# Side-chain substitutions in a minibinder against an actinomycete protein

The target was a pyridoxamine 5'-phosphate oxidase N-terminal domain-containing protein from Actinomycetes, possibly a single domain of it.

Target sequence: MTDETARTIIDANSYLTLATADADGKPWATPVWFAADEYTDFIWLSRPTTRHSTNIAARPDVGIVVFDSTVPINQGQAVYVEAVAGEVPAAEVERAVAVFSARSVARGGRPYRAADVVEPAGFRLYRARAVAHYVLDAHDSRVPVAPGRKASGPAR

Starting binder, 93 residues: HNSEREAEFLEVLEAFAEEFAQLMEEFQQLLGQGLSKEEYHDLMFDAMDEFFDNMEGFADDYPEYEKEFAELEDELEAEFIAFDAFVADFFKN

Backbone model:
């Protein structure tokens, strides 16, 4: 299924490319190391004063690409995501940091705690919540997919 | 005068970029010195919080260059995160 293709690409890659714009619409693209929650929330760590974070504060609509750089030329695969981004609200930090920490540990990195991403710490958690996902079909056309959709029973 | 402010700003930017490069070199030298993964990451993260806090504090003195400071911070944060991922690979083996 194309949904499984998107899940595989998201699971296999440590970085996403985040596309933001300032209030005037000037674009900016930056890589971030991320964890995915249910393939719908993309979570990363940043300082609020970075360019992409100030852009998000001004214009929360972002684009995301997760690109599999390990495939041969002409076999490239990517997930394209339209999302709304922002700093993770205080009430949601415990879940979001647990997801980010589990991904970090799985990759050989440090565990993270809520104290690492709330005052007085300078880093914060950010989240982009997907409103749409796409992959390329065999003809290089972007087709919508739903990698976060829970499987129903077979009668659906 | 504008040209004097610009020269002062560029010197401050260069000083922070140099300090960042020195911190990355120190972190790399510490990799072989017997710290646990957790000790290493806590030391590195604390130093980076201090570095970025200081840079952000200086940026308040140069509001006309707010965008340029944000661009440098974006670049240095990306470099730090890439270095942290390299460190994770080091400790994984």

The site combined the target's basic Arg47, Arg51 and Arg110, polar Ser46, Thr49, Thr50 and His52, and aromatic Trp28, Trp33, Tyr112 and Phe123. The binder faced it with helices 2 and 3. All structures and binding outcomes here were computed, not measured. Each step altered the best design so far and was compared with it.

## Step 1: Lys37Ile + Asp42Phe + Glu77Asp

Lys37Ile + Asp42Phe + Glu77Asp was strongly disfavored by the calculation, and no reliable pose emerged. In helix 2, Lys37 had hydrogen-bonded to the backbone of target Gly108 and Gly109, and Asp42 had paired with target Arg110. Hydrophobic side chains can do neither. In helix 3, Glu77 had bonded to target Ser46 and the Arg47 backbone, which a shorter acid might not reach.

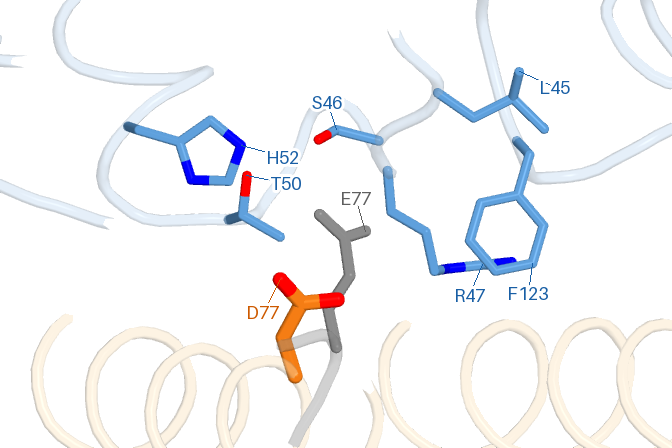
Glu77Asp near target Ser46, Arg47 and Thr50, with the old side chain gray, the new one orange and target residues blue. In every panel, a dashed line is a polar contact in that particular model; the text goes by what most predictions agree on, which may be fewer bonds.

## Step 2: Asp74Leu + Phe80Tyr + Ala88Met

Asp74Leu + Phe80Tyr + Ala88Met, all in helix 3, was predicted to weaken binding greatly and left the pose uncertain. Asp74 had hydrogen-bonded to target Trp28, His52 and the backbone of Arg51 and His52, bonds a leucine side chain cannot accept. Phe80 had rested on target Phe123 and Ala88 on target Gly108, where added bulk may also have mattered.

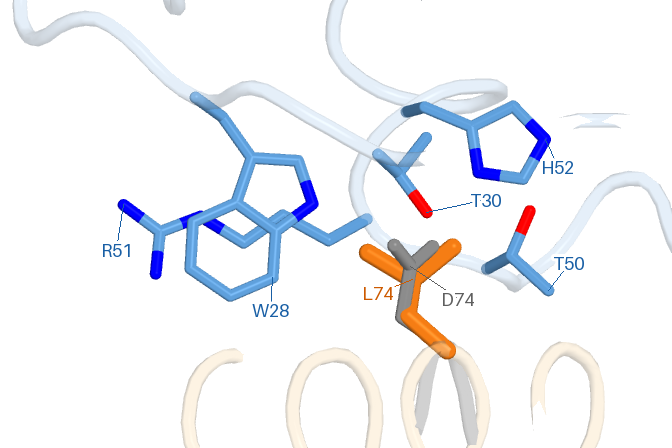
Asp74Leu overlaid on the earlier pose, near target Trp28, Arg51 and His52.

## Step 3: Asp49Asn + Glu73Leu + Asp74Tyr

With Asp49Asn + Glu73Leu + Asp74Tyr, predicted binding was sharply reduced, and the binder could not be placed reliably. Binder Asp49 and Glu73 had both formed salt bridges with target Arg47, and their replacements were neutral. Tyrosine also put a large ring in place of the Asp74 carboxylate. Any of these could have contributed.

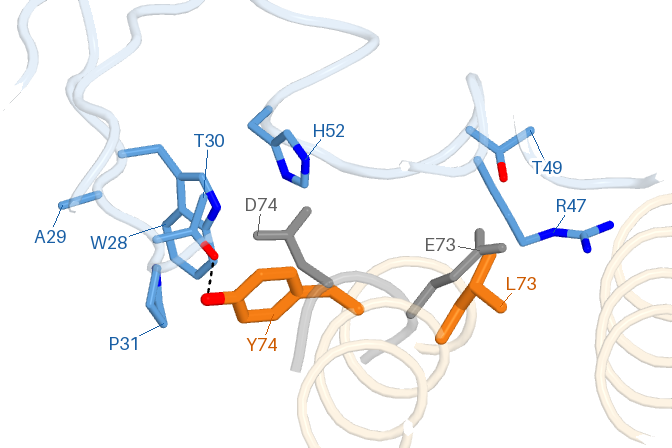
Asp74Tyr and Glu73Leu near target Trp28, Arg47, Thr49 and His52.

## Step 4: Phe45Arg + Glu73Ile + Asp89Ser

The calculation strongly disfavored Phe45Arg + Glu73Ile + Asp89Ser, finding no dependable pose. Binder Phe45, in helix 2, had lain against target Leu45, Tyr112 and Phe123. Arginine probably suited this hydrophobic patch poorly, especially with target Arg110 nearby. Binder Ile73 could not retain the polar links to target Arg47 and Thr49, while Asp89 had made no lasting contact.

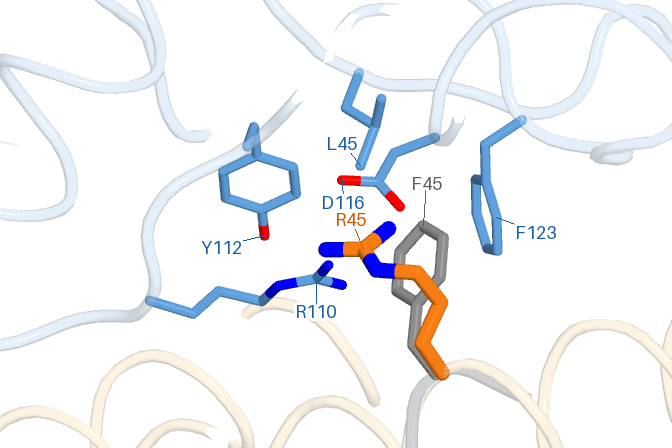
Phe45Arg overlaid on the earlier pose, near target Leu45, Arg110, Tyr112 and Phe123.

## Step 5: Phe16Lys + Lys67Pro + Glu71Ala

Predicted binding fell steeply with Phe16Lys + Lys67Pro + Glu71Ala, and the pose was unresolved. Binder Lys67 and Glu71 had formed salt bridges with target Asp22 and Arg51, respectively. Besides removing those charges, the changes may have harmed the fold: proline disrupts helices, and Phe16, in helix 1 with no steady target contact, may have supported the core.

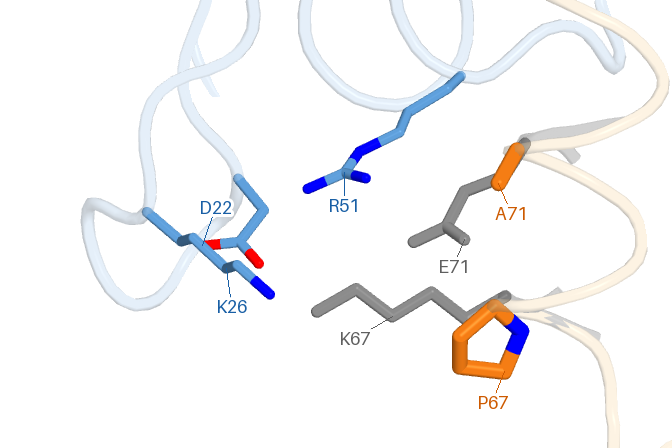
Lys67Pro and Glu71Ala overlaid on the earlier pose, near target Asp22, Lys26 and Arg51.

## Step 6: Lys67Phe + Ala70Leu + Glu73Lys

Lys67Phe + Ala70Leu + Glu73Lys was predicted to weaken binding severely, with no trustworthy pose. The changes removed the charge facing target Asp22 and reversed the one facing target Arg47. Binder Ala70 had sat close enough to target Arg51 for a backbone-to-backbone hydrogen bond, so leucine may have crowded it.

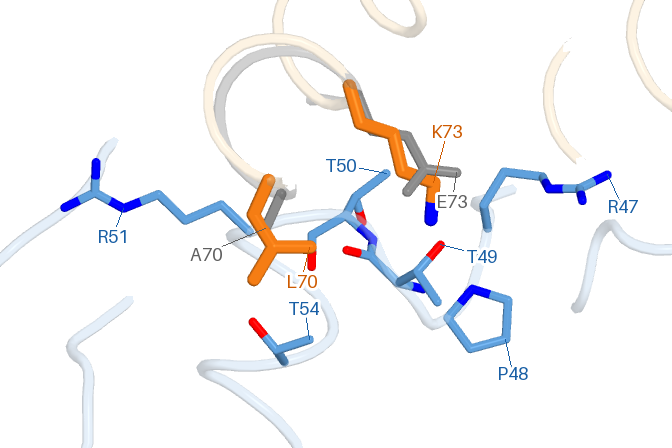
Glu73Lys and Ala70Leu overlaid on the earlier pose, near target Arg47, Thr49 and Arg51.

## Step 7: Glu71Asp

Glu71Asp was strongly disfavored by the calculation and yielded no reliable pose. Glu71 had both packed against target Arg51 and paired with its charge. Aspartate kept the charge but was one methylene shorter, suggesting that reach, or glutamate's greater preference for helices, mattered.

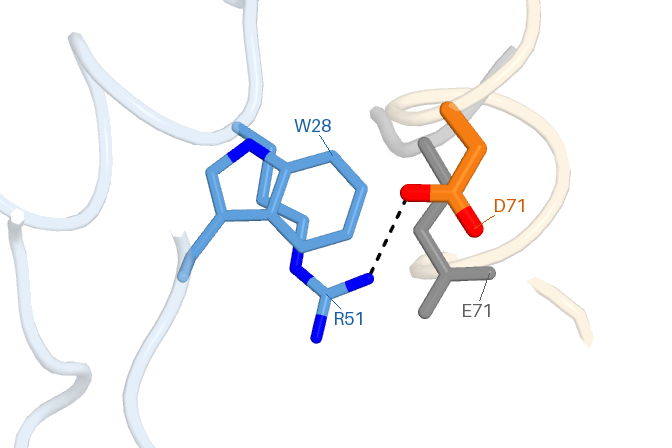
Glu71Asp near target Trp28 and Arg51.

## Step 8: Asp74Asn

Asp74Asn greatly reduced predicted binding and left the binder's placement uncertain. Asparagine is similar in size but neutral, with a donor group replacing one acceptor oxygen. The hydrogen bonds to target Trp28, His52 and the nearby backbone therefore appeared to need a carboxylate.

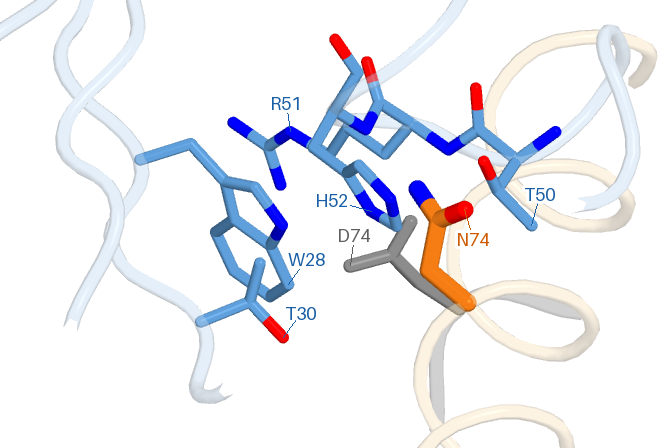
Asp74Asn overlaid on the earlier pose, near target Trp28, Arg51 and His52.

## Step 9: Ala70Asp

For Ala70Asp, predicted binding was far weaker and no pose was convincing. An acid beside target Arg51 might seem complementary, but the close backbone approach at binder Ala70 probably left little room for anything larger. The starting design remained the best so far.

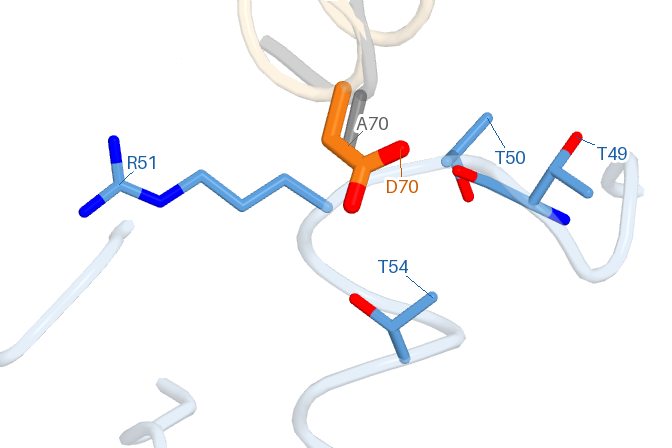
Ala70Asp overlaid on the earlier pose, near target Thr50 and Arg51.

## Step 10: Ala85His

Ala85His was predicted to strengthen binding greatly and was carried forward. Ala85, late in helix 3, had only grazed target Tyr15. Histidine reached target Trp33, packing against it and forming a hydrogen bond, which plausibly anchored this end of the helix. Elsewhere, binder Asp74 gained a hydrogen bond to target Thr30, and binder Glu77 came to touch target Phe123.

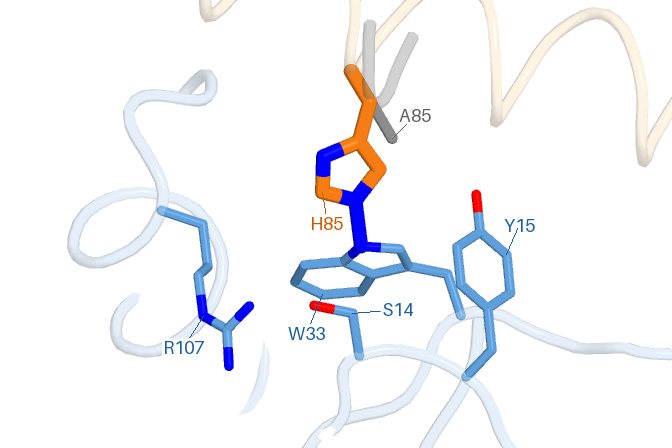
Ala85His near target Tyr15 and Trp33.

## Step 11: Phe52Tyr

The calculation strongly disfavored Phe52Tyr. In helix 2, the tyrosine lay against target Arg47 and Phe123 just as phenylalanine had, although binder Asp74 lost its bond to target Thr30. The local contacts did not explain so large an effect; burying the hydroxyl may have been costly.

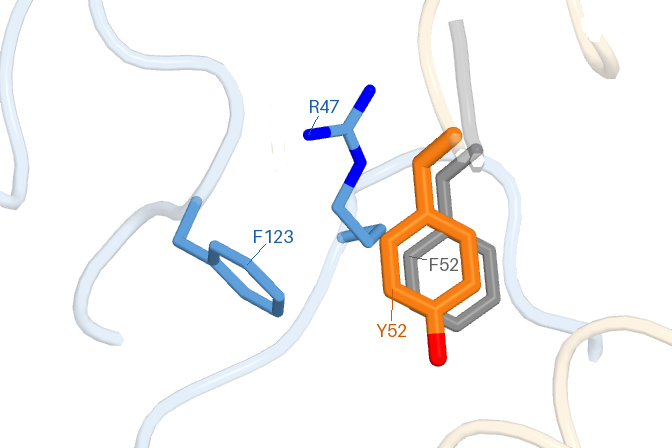
Phe52Tyr near target Arg47 and Phe123.

## Step 12: His41Trp

With His41Trp, predicted binding was improved, and the substitution was kept. His41, in helix 2, had rested on target Arg110 alone, whereas the broader indole covered Gly109, Arg110 and Pro111 of that loop. Binder Phe45 also gained contact with target Asp116. The added packing apparently outweighed the loss of binder Lys37's bond to target Gly108 and of binder Glu77's contact with target Phe123.

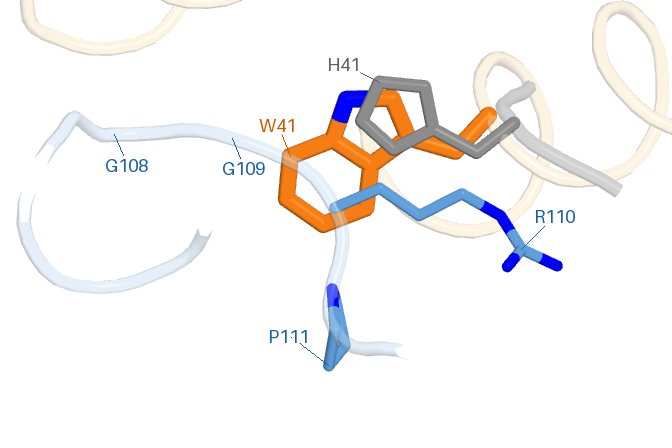
His41Trp near target Gly109, Arg110 and Pro111.

## Step 13: Asp49Tyr

Asp49Tyr was predicted to weaken binding greatly. Binder Asp49 had paired with target Arg47, hydrogen-bonded to the Gly122 backbone and touched Ala121 and Phe123. Tyrosine retained only the Phe123 contact. Binder Asp42 also lost its salt bridge to target Arg110, and binder Phe45 its packing on target Tyr112 and Asp116, suggesting that the bulky ring disturbed the fit of helix 2.

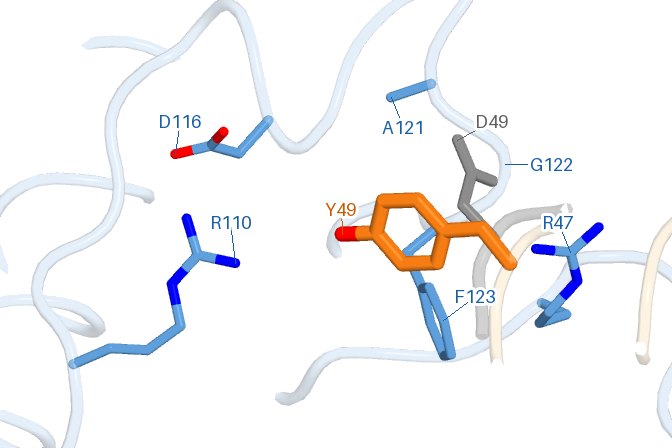
Asp49Tyr near target Arg47, Gly122 and Phe123.

## Step 14: Phe45Met + Phe52Lys + Ile81Leu

Phe45Met + Phe52Lys + Ile81Leu sharply reduced predicted binding, leaving no dependable pose. Both binder rings had packed against target Phe123, and flexible chains probably replaced them poorly. Lys52 also brought a positive charge toward target Arg47. Binder Ile81 had touched target Trp33, but the effect of its conservative replacement could not be separated.

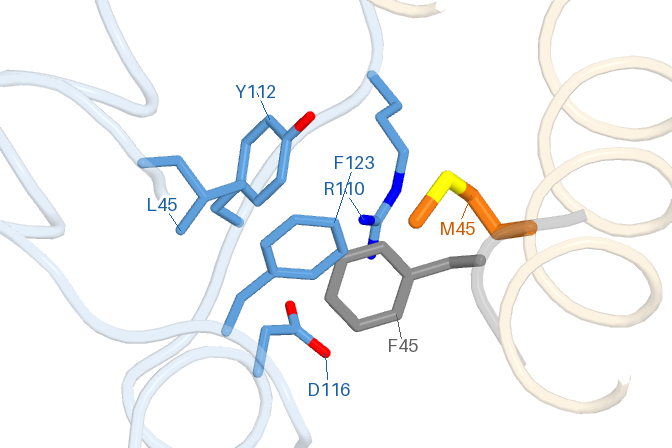
Phe45Met near target Leu45, Tyr112 and Phe123.

## Step 15: Phe45Trp + Asp74Glu + Ala78Val

Phe45Trp + Asp74Glu + Ala78Val was favored by the calculation, and all three were carried forward. Binder Trp45 kept the packing on target Arg110, Tyr112 and Phe123, exchanging Asp116 for Leu45. Binder Glu74 preserved the carboxylate and its hydrogen bonds, while binder Val78 reached target Pro31, where alanine had made no lasting contact.

Elsewhere, binder Glu77 regained target Phe123, but binder Asp42, Ile81 and Ala88 lost their contacts with target Arg110, Trp33 and Gly108, respectively. No single substitution could be credited with the gain.

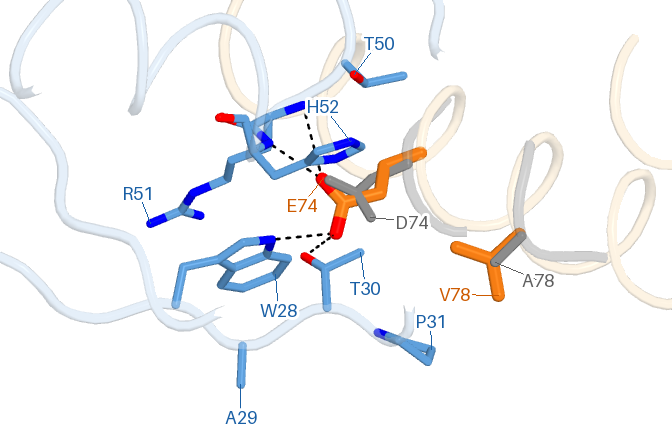
Asp74Glu and Ala78Val near target Trp28, Thr30, Pro31 and His52.

## Step 16: Ile81Met

Predicted binding was essentially unchanged by Ile81Met, which was not retained. Binder Ile81 now only brushed target Tyr15 and Trp33, whereas methionine extended to target Leu45 and Phe123. Binder Ala88 regained target Gly108, and binder Lys67 lost its packing on target Arg51. The new hydrophobic contacts brought no clear net benefit.

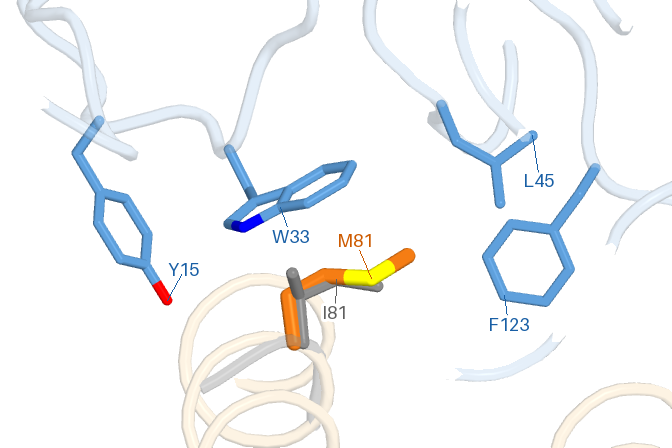
Ile81Met near target Tyr15, Trp33, Leu45 and Phe123.

## Step 17: Asp53Gly + Glu56Asp + Lys92Asn

Asp53Gly + Glu56Asp + Lys92Asn was predicted to weaken binding. Binder Gly53 gave up a salt bridge to target Arg47 and may have loosened helix 2, although binder Glu73 gained such a bridge. Binder Asp56 kept the links to target Arg47 and Thr49, and binder Asn92 replaced packing on target Gly108 with a hydrogen bond to its backbone. Glycine was a plausible cause but was not tested alone.

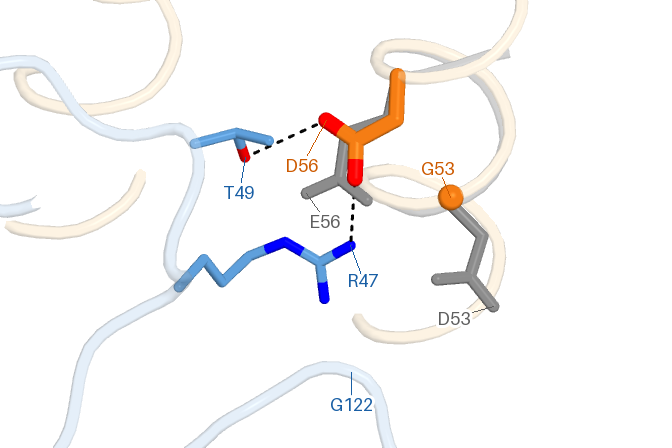
Glu56Asp and Asp53Gly near target Arg47 and Thr49.

## Step 18: Glu74Leu

The calculation strongly disfavored Glu74Leu. Leucine still packed on target Trp28 and Thr30 and touched Arg51, but every hydrogen bond at this position disappeared. Neighboring binder Lys67, Glu71 and Val78 also lost packing contacts. Filling this polar pocket was apparently insufficient without a carboxylate.

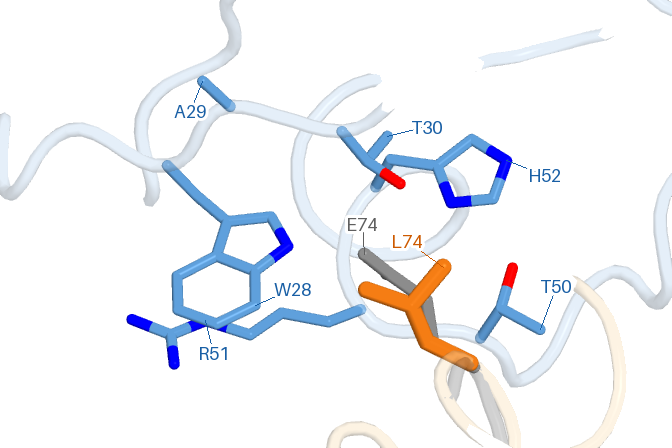
Glu74Leu near target Trp28, Thr30, Arg51 and His52.

## The resulting design and the target's preferences

The best design overall came from step 15 and carried His41Trp + Phe45Trp + Asp74Glu + Ala78Val + Ala85His. Its predicted binding was greatly improved over the start, with a confidently modelled interface.

Final binder: HNSEREAEFLEVLEAFAEEFAQLMEEFQQLLGQGLSKEEYWDLMWDAMDEFFDNMEGFADDYPEYEKEFAELEEELEVEFIAFDHFVADFFKN

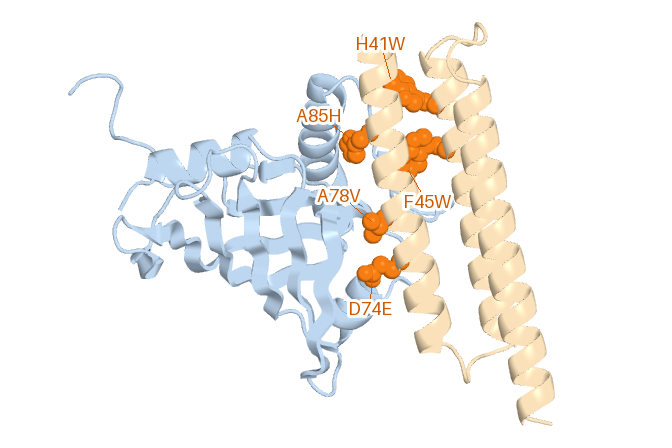
The final complex, with the target pale blue, the binder pale orange and side chains differing from the start as orange spheres.

On helix 3, the predictions favored a carboxylate at binder position 74, bonding to target Trp28, Thr30, His52 and the nearby backbone. They also favored small Ala70 and long, acidic Glu71 beside target Arg51, and His85 against target Trp33. Val78 on target Pro31 was favored only as part of a combination, while position 81 tolerated isoleucine or methionine.

On helix 2, they favored aromatic packing: Trp41 over the target's Gly109–Pro111 loop, a ring at position 45 in the patch of target Leu45, Tyr112 and Phe123, and Phe52 against target Arg47 and Phe123. Binder Asp49, Asp53, Glu56, Glu73 and Glu77 formed an acidic rim around target Ser46–Thr50, and binder Lys67 paired with target Asp22, although of these only Asp49 was tested alone.

The predictions argued against neutral residues at binder position 74, enlarging Ala70, shortening Glu71, and tyrosine at 49 or 52. Less certainly, they also disfavored positive charge near target Arg47 and proline or glycine within the binding helices.